# Mutating the interface between a nanobody and an acyl-CoA thioester hydrolase

The target is an acyl-CoA thioester hydrolase from *Geodermatophilus*, or possibly one domain of it: MLGLLEDARLAMAAPGAGIILARLEIDYLRQVHYRVSEHLTVSSTITRLGRSSIGMRQDLTQDGELALRADMVLVAFDYAADATSPLTEQQRAHWSQWLVG

The starting binder is a nanobody (VHH): QVQLQESGGGLVQAGGSLRLSCAASGSTSSIFMMGWYRQAPGKQRELVAHSFLDGGTRYADSVKGRFTISRDNAKNTVYLQMNSLKPEDTAVYYCNARTVSDEEDGPKYWGQGTQVTVSS

Co-folded model of the target and the binder:
Amino acid sequence: MLGLLEDARLAMAAPGAGIILARLEIDYLRQVHYRVSEHLTVSSTITRLGRSSIGMRQDLTQDGELALRADMVLVAFDYAADATSPLTEQQRAHWSQWLVG
Amino acid sequence: QVQLQESGGGLVQAGGSLRLSCAASGSTSSIFMMGWYRQAPGKQRELVAHSFLDGGTRYADSVKGRFTISRDNAKNTVYLQMNSLKPEDTAVYYCNARTVSDEEDGPKYWGQGTQVTVSS
Repeated sequence: MLGLLEDARLAMAAPGAGIILARLEIDYLRQVHYRVSEHLTVSSTITRLGRSSIGMRQDLTQDGELALRADMVLVAFDYAADATSPLTEQQRAHWSQWLVG
Repeated sequence: QVQLQESGGGLVQAGGSLRLSCAASGSTSSIFMMGWYRQAPGKQRELVAHSFLDGGTRYADSVKGRFTISRDNAKNTVYLQMNSLKPEDTAVYYCNARTVSDEEDGPKYWGQGTQVTVSS
């Protein structure tokens, strides 16, 4: 279940890697049933773009019903500087395509 | 506030092993990264290993293949397993925690350090 959320985040990966998960809050709203004919959907949206951070929500839906909601913060991290770094214009443009509100 | 308590340092002969522990307490939900740094006398503090919230790890080149960082979420504790130790690994080892605050950088926290001495 959480692996599906991670796969969706990886599919959204931006050029200039160095985005790491800084915070994760999960609401388990309904039991998810694993079956041969599953109707699972992951929707991912960006809720906020900060200086170095990205707010994201991922919803897992089974058979049209919301089953799990994850709220998270991702941060841009510069490993050479050993510090978070401001989002570049390219990164902002990339993540903005999923921004809501 | 986050408090970090290291343990497990000591004297060991070259080729030996040690396991360091760092227990985090306080406002630990804000921690997105824990890691180990080391400082030998007269040298700058250097990264040894990071452990990220999502389970990812990173290592300094000088310790790859010999050191392993791991985490016990139930105890809010990070470990550094140090194998095939060399005299060059002699240093004070510091636990570090990085936090996020207001969706940006938060304070960094450091332990008091634990001495590791590898005799030749």

Residues are numbered sequentially along each chain, without an antibody numbering scheme. All structures and binding outcomes described here are computational estimates, and none has been measured.

The site lies mostly on β-strands. Target Ile20, Leu21, Ala22, Val73, Val75 and Phe77 offer a hydrophobic surface, accompanied by Arg23, Tyr79, Asp82 and Thr84. The target segment from Arg48 to Gly55 includes a short loop with backbone groups available for hydrogen bonding. The nanobody initially covers target Ile20, Phe77 and Tyr79 with CDR1 and CDR2, engages Asp82 through its own Tyr37 and Arg98, and reaches the loop with CDR3.

## 1. D105E

Binder Asp105, in CDR3, rests against target Thr84 and forms a hydrogen bond with it. When it is lengthened to glutamate, predicted affinity rises. Glu105 keeps the same contacts, while its neighbour Glu104 gains a hydrogen bond to target Ser53. The extra methylene may let CDR3 settle more comfortably. The mutation is carried forward.

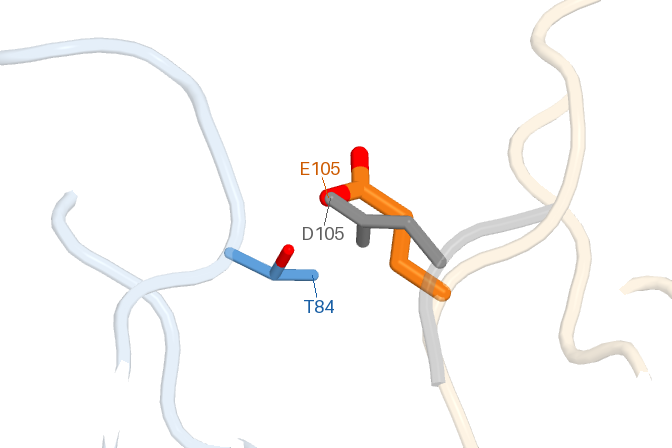
D105E beside target Thr84, with the old side chain in gray, the new one in orange and the target in blue. Only one of the repeated predictions is pictured each time, with dashes for its possible hydrogen bonds; the description keeps to bonds found in a majority of the models.

## 2. E103F and G106Y

This round places two aromatic residues in CDR3. Binder Glu103 touches target Val73, forms a salt bridge with Arg48 and bonds through its backbone to Ser53, whereas binder Gly106 has no stable contact. The result is a predicted gain.

Phe103 gives up the salt bridge but keeps the backbone bond and lies across target Arg48, Ser53, Ile54, Gly55 and Val73. Tyr106 meets target Ser52, Val75 and Thr84 and hydrogen-bonds to Ser53. The added burial probably outweighs the losses, which include binder Glu105's bond to target Thr84, although this round cannot apportion the credit. Both mutations join the best design so far.

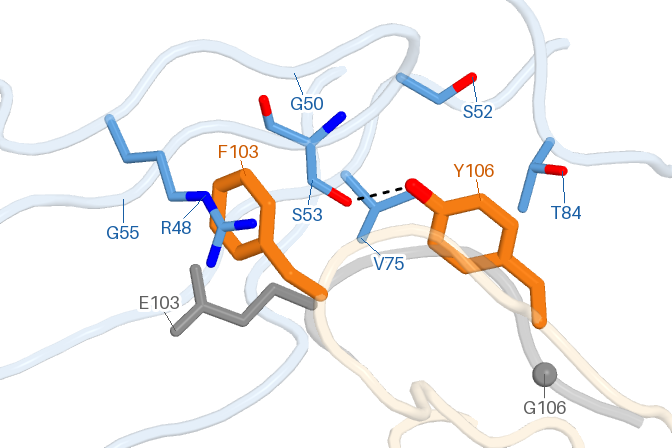
E103F and G106Y with target Arg48, Ser53, Val75 and Thr84.

## 3. E104D

Binder Glu104 lies against target Gly50 and Arg51 and hydrogen-bonds to the backbone of Arg51 and Ser52. Shortening it to aspartate leaves predicted affinity about the same. Asp104 retains these contacts and adds bonds to target Ser53, which may only repay the cost of shedding water. The mutation is not adopted in this round.

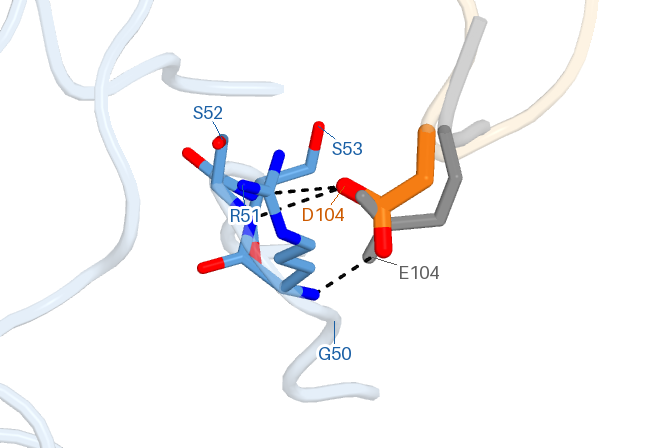
E104D with target Gly50, Arg51, Ser52 and Ser53.

## 4. L53W and F103M

Tryptophan replaces binder Leu53, which touches target Leu21, Ala22 and Arg23, and methionine replaces the Phe103 ring beside target Arg48 and Val73. Predicted affinity falls sharply. No reliable binding arrangement emerges, so new contacts cannot be assigned. Crowding in CDR2 or loss of the flat CDR3 ring could be responsible, and neither mutation is kept.

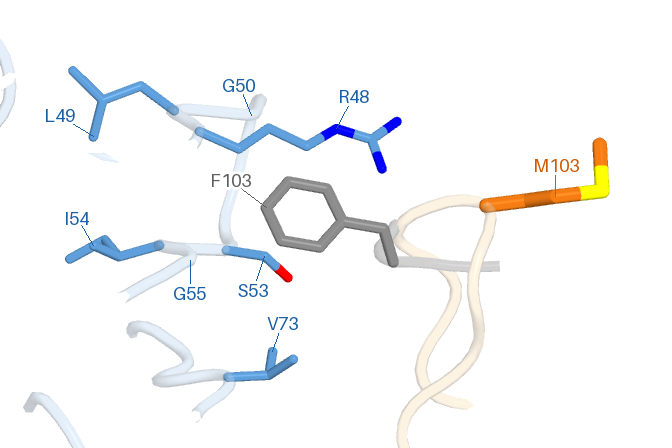
F103M near target Arg48, Ser53 and Val73, with the variant laid onto the earlier design's pose.

## 5. F103W and Y106R

Binder Phe103, which covers target Ser53 to Gly55, grows to tryptophan, while Tyr106, against target Ser52, Val75 and Thr84, becomes arginine. The modelled interaction gets weaker. Trp103 still reaches target Arg48, Gly55 and Val73 but leaves Ile54, and Arg106 finds no lasting partner. A flexible cation may suit the tyrosine's partly hydrophobic site poorly, though either mutation could contribute. The pair is dropped.

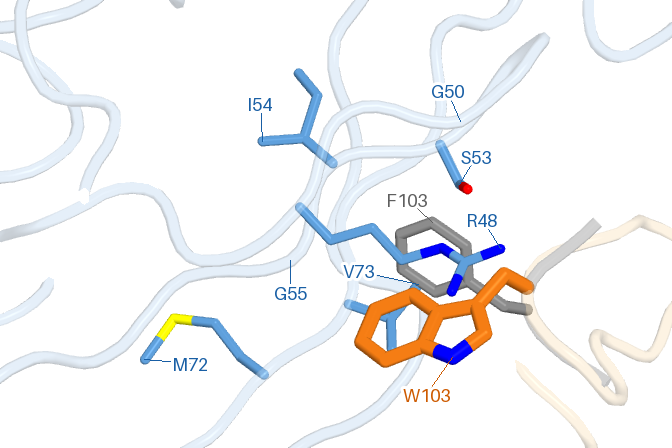
F103W among target Arg48, Ser53, Gly55 and Val73.

## 6. E104N

Asparagine removes the charge of binder Glu104, next to target Gly50, Arg51 and Ser52. The predicted effect is roughly neutral. Asn104 still touches target Gly50 and bonds to the Arg51 backbone, suggesting that a neutral polar group can serve here. Glu104 stays in the best design so far.

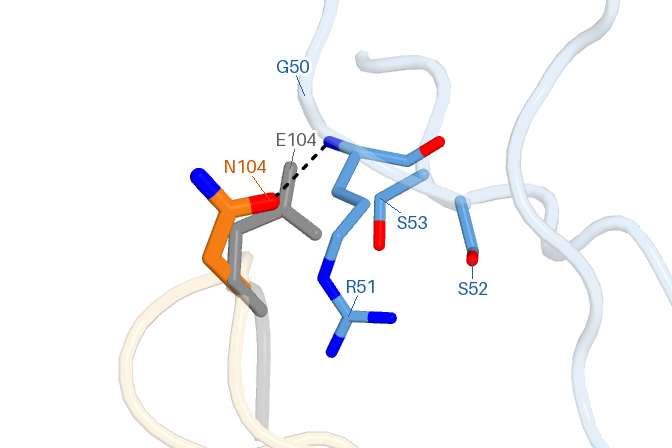
E104N alongside target residues Gly50 to Ser53.

## 7. Y106A

Binder Tyr106 is cut back to alanine, removing the side chain that meets target Ser52, Ser53, Val75 and Thr84. A large predicted loss follows. Ala106 only grazes target Thr84, and binder Phe103 loses both its backbone bond to target Ser53 and its contact with Ile54. The tyrosine appears to brace the surrounding CDR3 as well as cover the target, and it is retained.

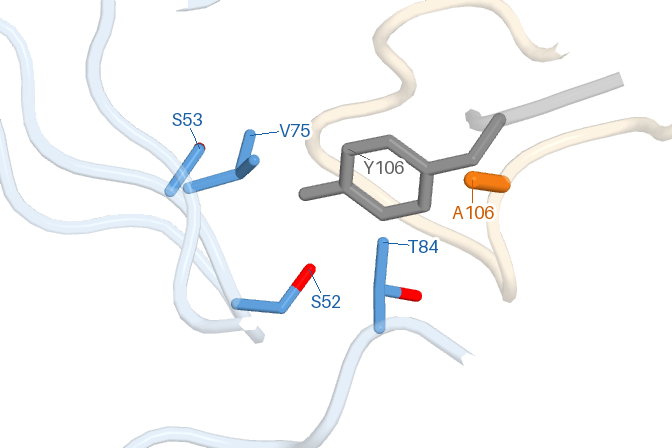
Y106A with target Ser52, Ser53, Val75 and Thr84.

## 8. F52H

In CDR2, binder Phe52 contacts target Ile20 and Tyr79. With histidine in its place, predicted affinity is essentially unchanged. His52 leaves target Ile20 but stays against Tyr79 and hydrogen-bonds to it, so a polar interaction may compensate for a hydrophobic one. Phe52 remains.

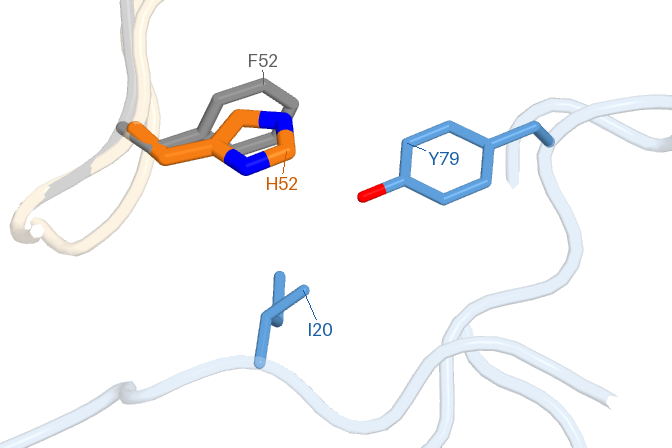
F52H beside target Ile20 and Tyr79.

## 9. R58G

Binder Arg58, also in CDR2, lies against target Tyr79. The glycine variant is predicted to bind much more weakly. Gly58 makes no consistent contact, and binder Arg98 no longer sits closely against target Asp82. Arginine's flat, charged end pairs well with aromatic rings, so losing that pairing is a plausible cause, perhaps compounded by a looser backbone. The mutation is discarded.

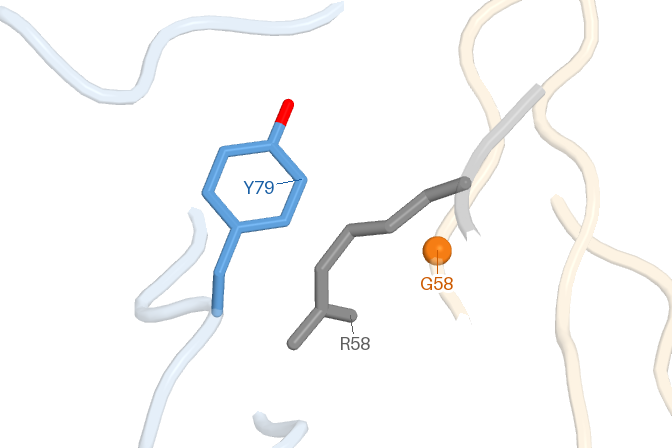
R58G next to target Tyr79.

## 10. Y106T

Threonine offers a hydroxyl on a much shorter side chain than binder Tyr106, which spans target Ser52, Val75 and Thr84 and bonds to Ser53. The predicted effect is negative. Thr106 touches only target Thr84, and a new salt bridge from binder Lys108 to target Asp82 does not make up the difference. The position seems to need the ring's reach, and Tyr106 stays.

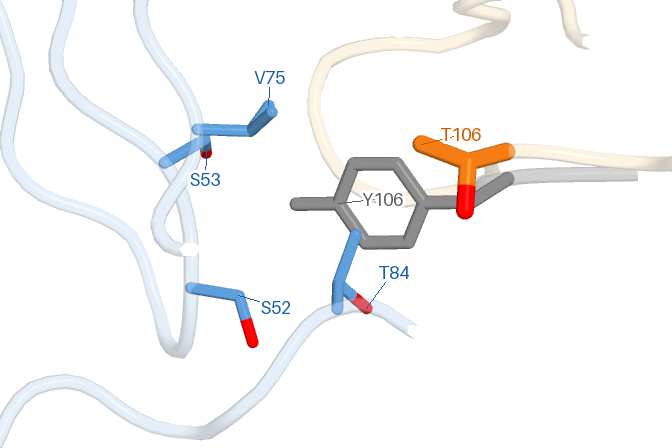
Y106T with target Ser52, Ser53, Val75 and Thr84.

## 11. F32H

Binder Phe32, in CDR1, sits on target Ile20 and Ala22 and is here exchanged for histidine. The modelled interaction gets far weaker, and the nanobody can no longer be placed with confidence. Although no new contacts can be read, a polar ring is probably costly to bury against these aliphatic residues. Phe32 is kept.

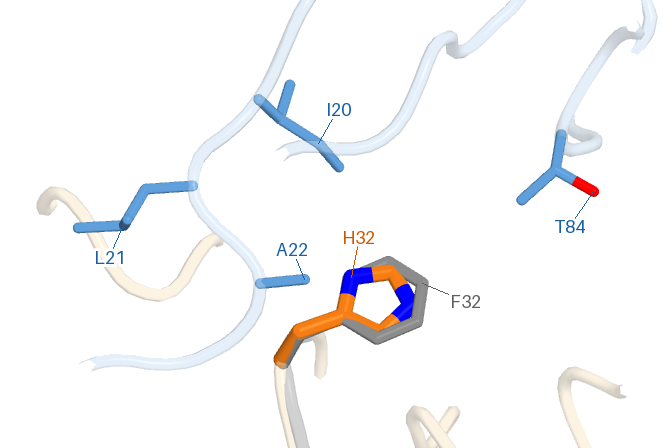
F32H near target Ile20, Leu21 and Ala22.

## 12. F103E and Y106T

Binder Phe103, against target Arg48 and Val73, reverts to glutamate, and Tyr106, against target Ser52, Val75 and Thr84, becomes threonine. Predicted affinity falls. Thr106 again reaches only target Thr84, while Glu103 makes no stable contact and does not recover its original salt bridge. CDR3 may sit differently without its rings, but Y106T alone is already unfavorable, so the share due to F103E is uncertain. Neither is adopted.

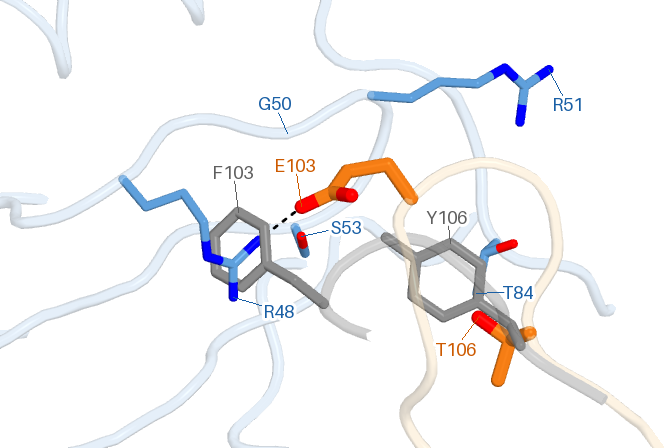
F103E and Y106T near target Arg48, Ser53 and Thr84, with the old binder laid onto the new pose.

## 13. S30G, R58A and F103M

Each CDR receives a mutation. Binder Ser30 has no regular partner, Arg58 touches target Tyr79, and Phe103 covers the patch around target Gly55. Together they produce a large predicted loss, with no dependable model of the complex. Shortening Arg58 is a reasonable suspect given round 9, but the effects cannot be separated. All three are set aside.

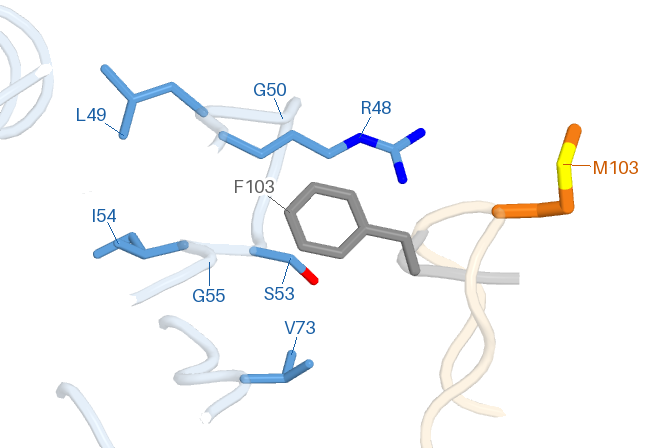
F103M near target Arg48, Gly55 and Val73, with the variant superposed on the earlier design's pose.

## 14. R58I

Isoleucine puts a branched hydrocarbon where binder Arg58 meets target Tyr79. Predicted affinity falls steeply. Ile58 still touches the tyrosine, but binder Tyr37 and Arg98 lose close contact with target Asp82, and Arg98 also leaves target Phe77. Hydrophobic contact with Tyr79 thus seems insufficient, and arginine may also help to seat this side of the nanobody. The best design so far is unchanged.

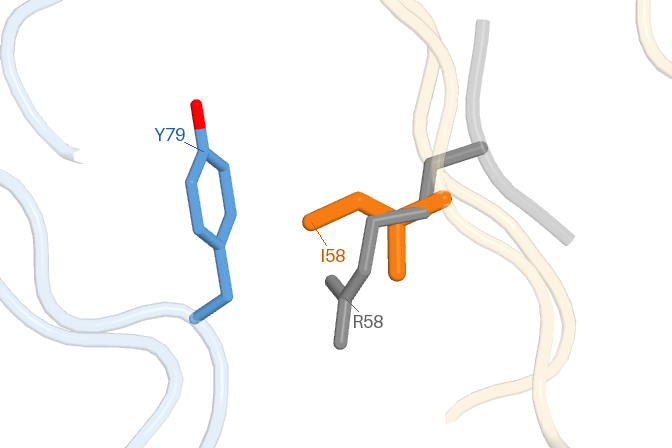
R58I beside target Tyr79.

## 15. I31T, F32W and E104G

Binder Ile31 just brushes target Ala22, Phe32 rests on target Ile20 and Ala22, and Glu104 bonds to the target loop. With threonine, tryptophan and glycine in their respective places, the predicted effect is strongly negative.

Trp32 extends to target Val75, Phe77 and Thr84, but Thr31 has no stable partner and Gly104 only skims target Ser53. Binder Phe103 also loses its backbone bond to that serine. Releasing the loop may outweigh the broader aromatic contact, or the tryptophan may itself displace the binder. None is carried forward.

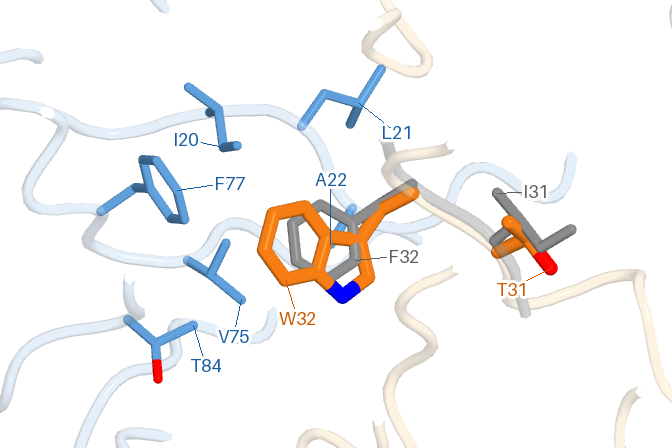
F32W and I31T with target Ile20, Ala22, Val75 and Phe77.

## 16. R58F

An aromatic ring now replaces binder Arg58 opposite target Tyr79. This variant is predicted to bind more weakly, though the loss is smaller than with glycine or isoleucine. Phe58 maintains the tyrosine contact, while binder Tyr37 and Arg98 again fit less closely around target Asp82. A ring may imitate arginine's flat face without supplying its charge. Arg58 is retained.

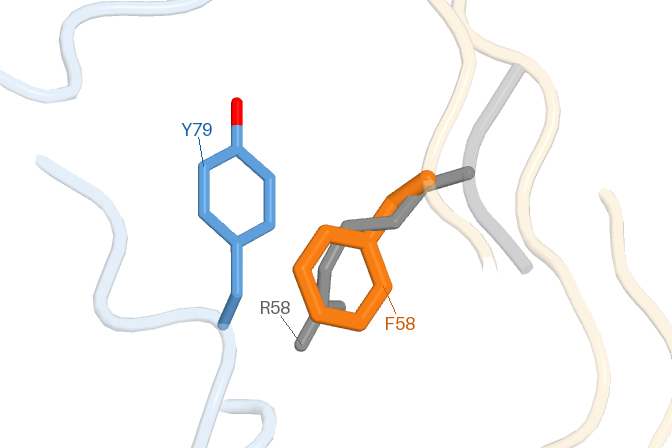
R58F next to target Tyr79.

## 17. M33I, V100L and E104D

Binder Met33 touches target Phe77, Val100 touches target Ala22, and Glu104 bonds to the backbone of target Arg51 and Ser52. Each is replaced by a chemically similar residue, and the variant is predicted to bind more tightly.

Ile33 reaches target Ile20 as well as Phe77, and Leu100 shifts to target Arg23 and Val73. Asp104 adds bonds to target Ser53, while binder Phe103 extends over target Leu49 and Gly50. Because E104D alone is neutral, the gain probably involves better hydrophobic fit at position 33, position 100 or both, possibly in concert with the aspartate. All three are kept.

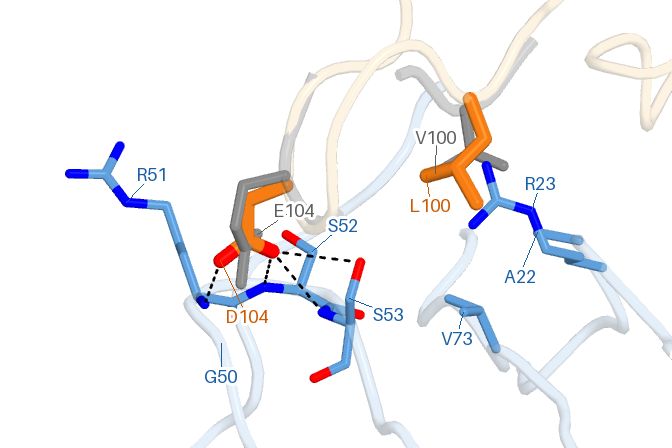
E104D and V100L with target Ala22, Arg23, Arg51, Ser53 and Val73.

## The resulting design and the preferences of the site

The best design overall comes from round 17 and carries M33I, V100L, E103F, E104D, D105E and G106Y: QVQLQESGGGLVQAGGSLRLSCAASGSTSSIFIMGWYRQAPGKQRELVAHSFLDGGTRYADSVKGRFTISRDNAKNTVYLQMNSLKPEDTAVYYCNARTLSDFDEYPKYWGQGTQVTVSS

It shows a large predicted gain over the starting nanobody, with moderate confidence in the modelled interface.

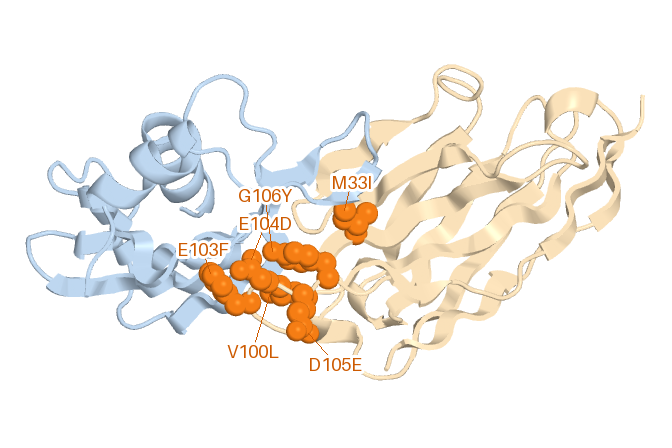
The final complex, with the target in pale blue, the binder in pale orange and side chains that differ from the start as orange spheres.

The predictions favor a CDR3 that combines aromatic coverage with hydrogen bonds to the target loop. Binder Phe103 lies over target Arg48, Gly55 and Val73, and Tyr106 links target Ser53 with Val75 and Thr84. Binder position 104 accepts glutamate, aspartate or asparagine, each bonding to the loop backbone, while glutamate is preferred to aspartate at 105 in the starting context.

Across the strands, the favored design uses hydrophobic Phe32, Ile33, Leu53 and Leu100 to cover target Ile20 to Arg23, Val73 and Phe77. Binder position 52 tolerates phenylalanine or histidine, whereas Arg58 outperforms every replacement tried opposite target Tyr79. Binder Tyr37 and Arg98 engage target Asp82, although no mutation tests them.

The predictions argue against shrinking binder Tyr106, replacing Arg58 or putting a polar ring at position 32. Tryptophan at 32, 53 or 103, methionine at 103 and glycine at 104 also warrant caution, though their predicted losses occur only in combination with other mutations.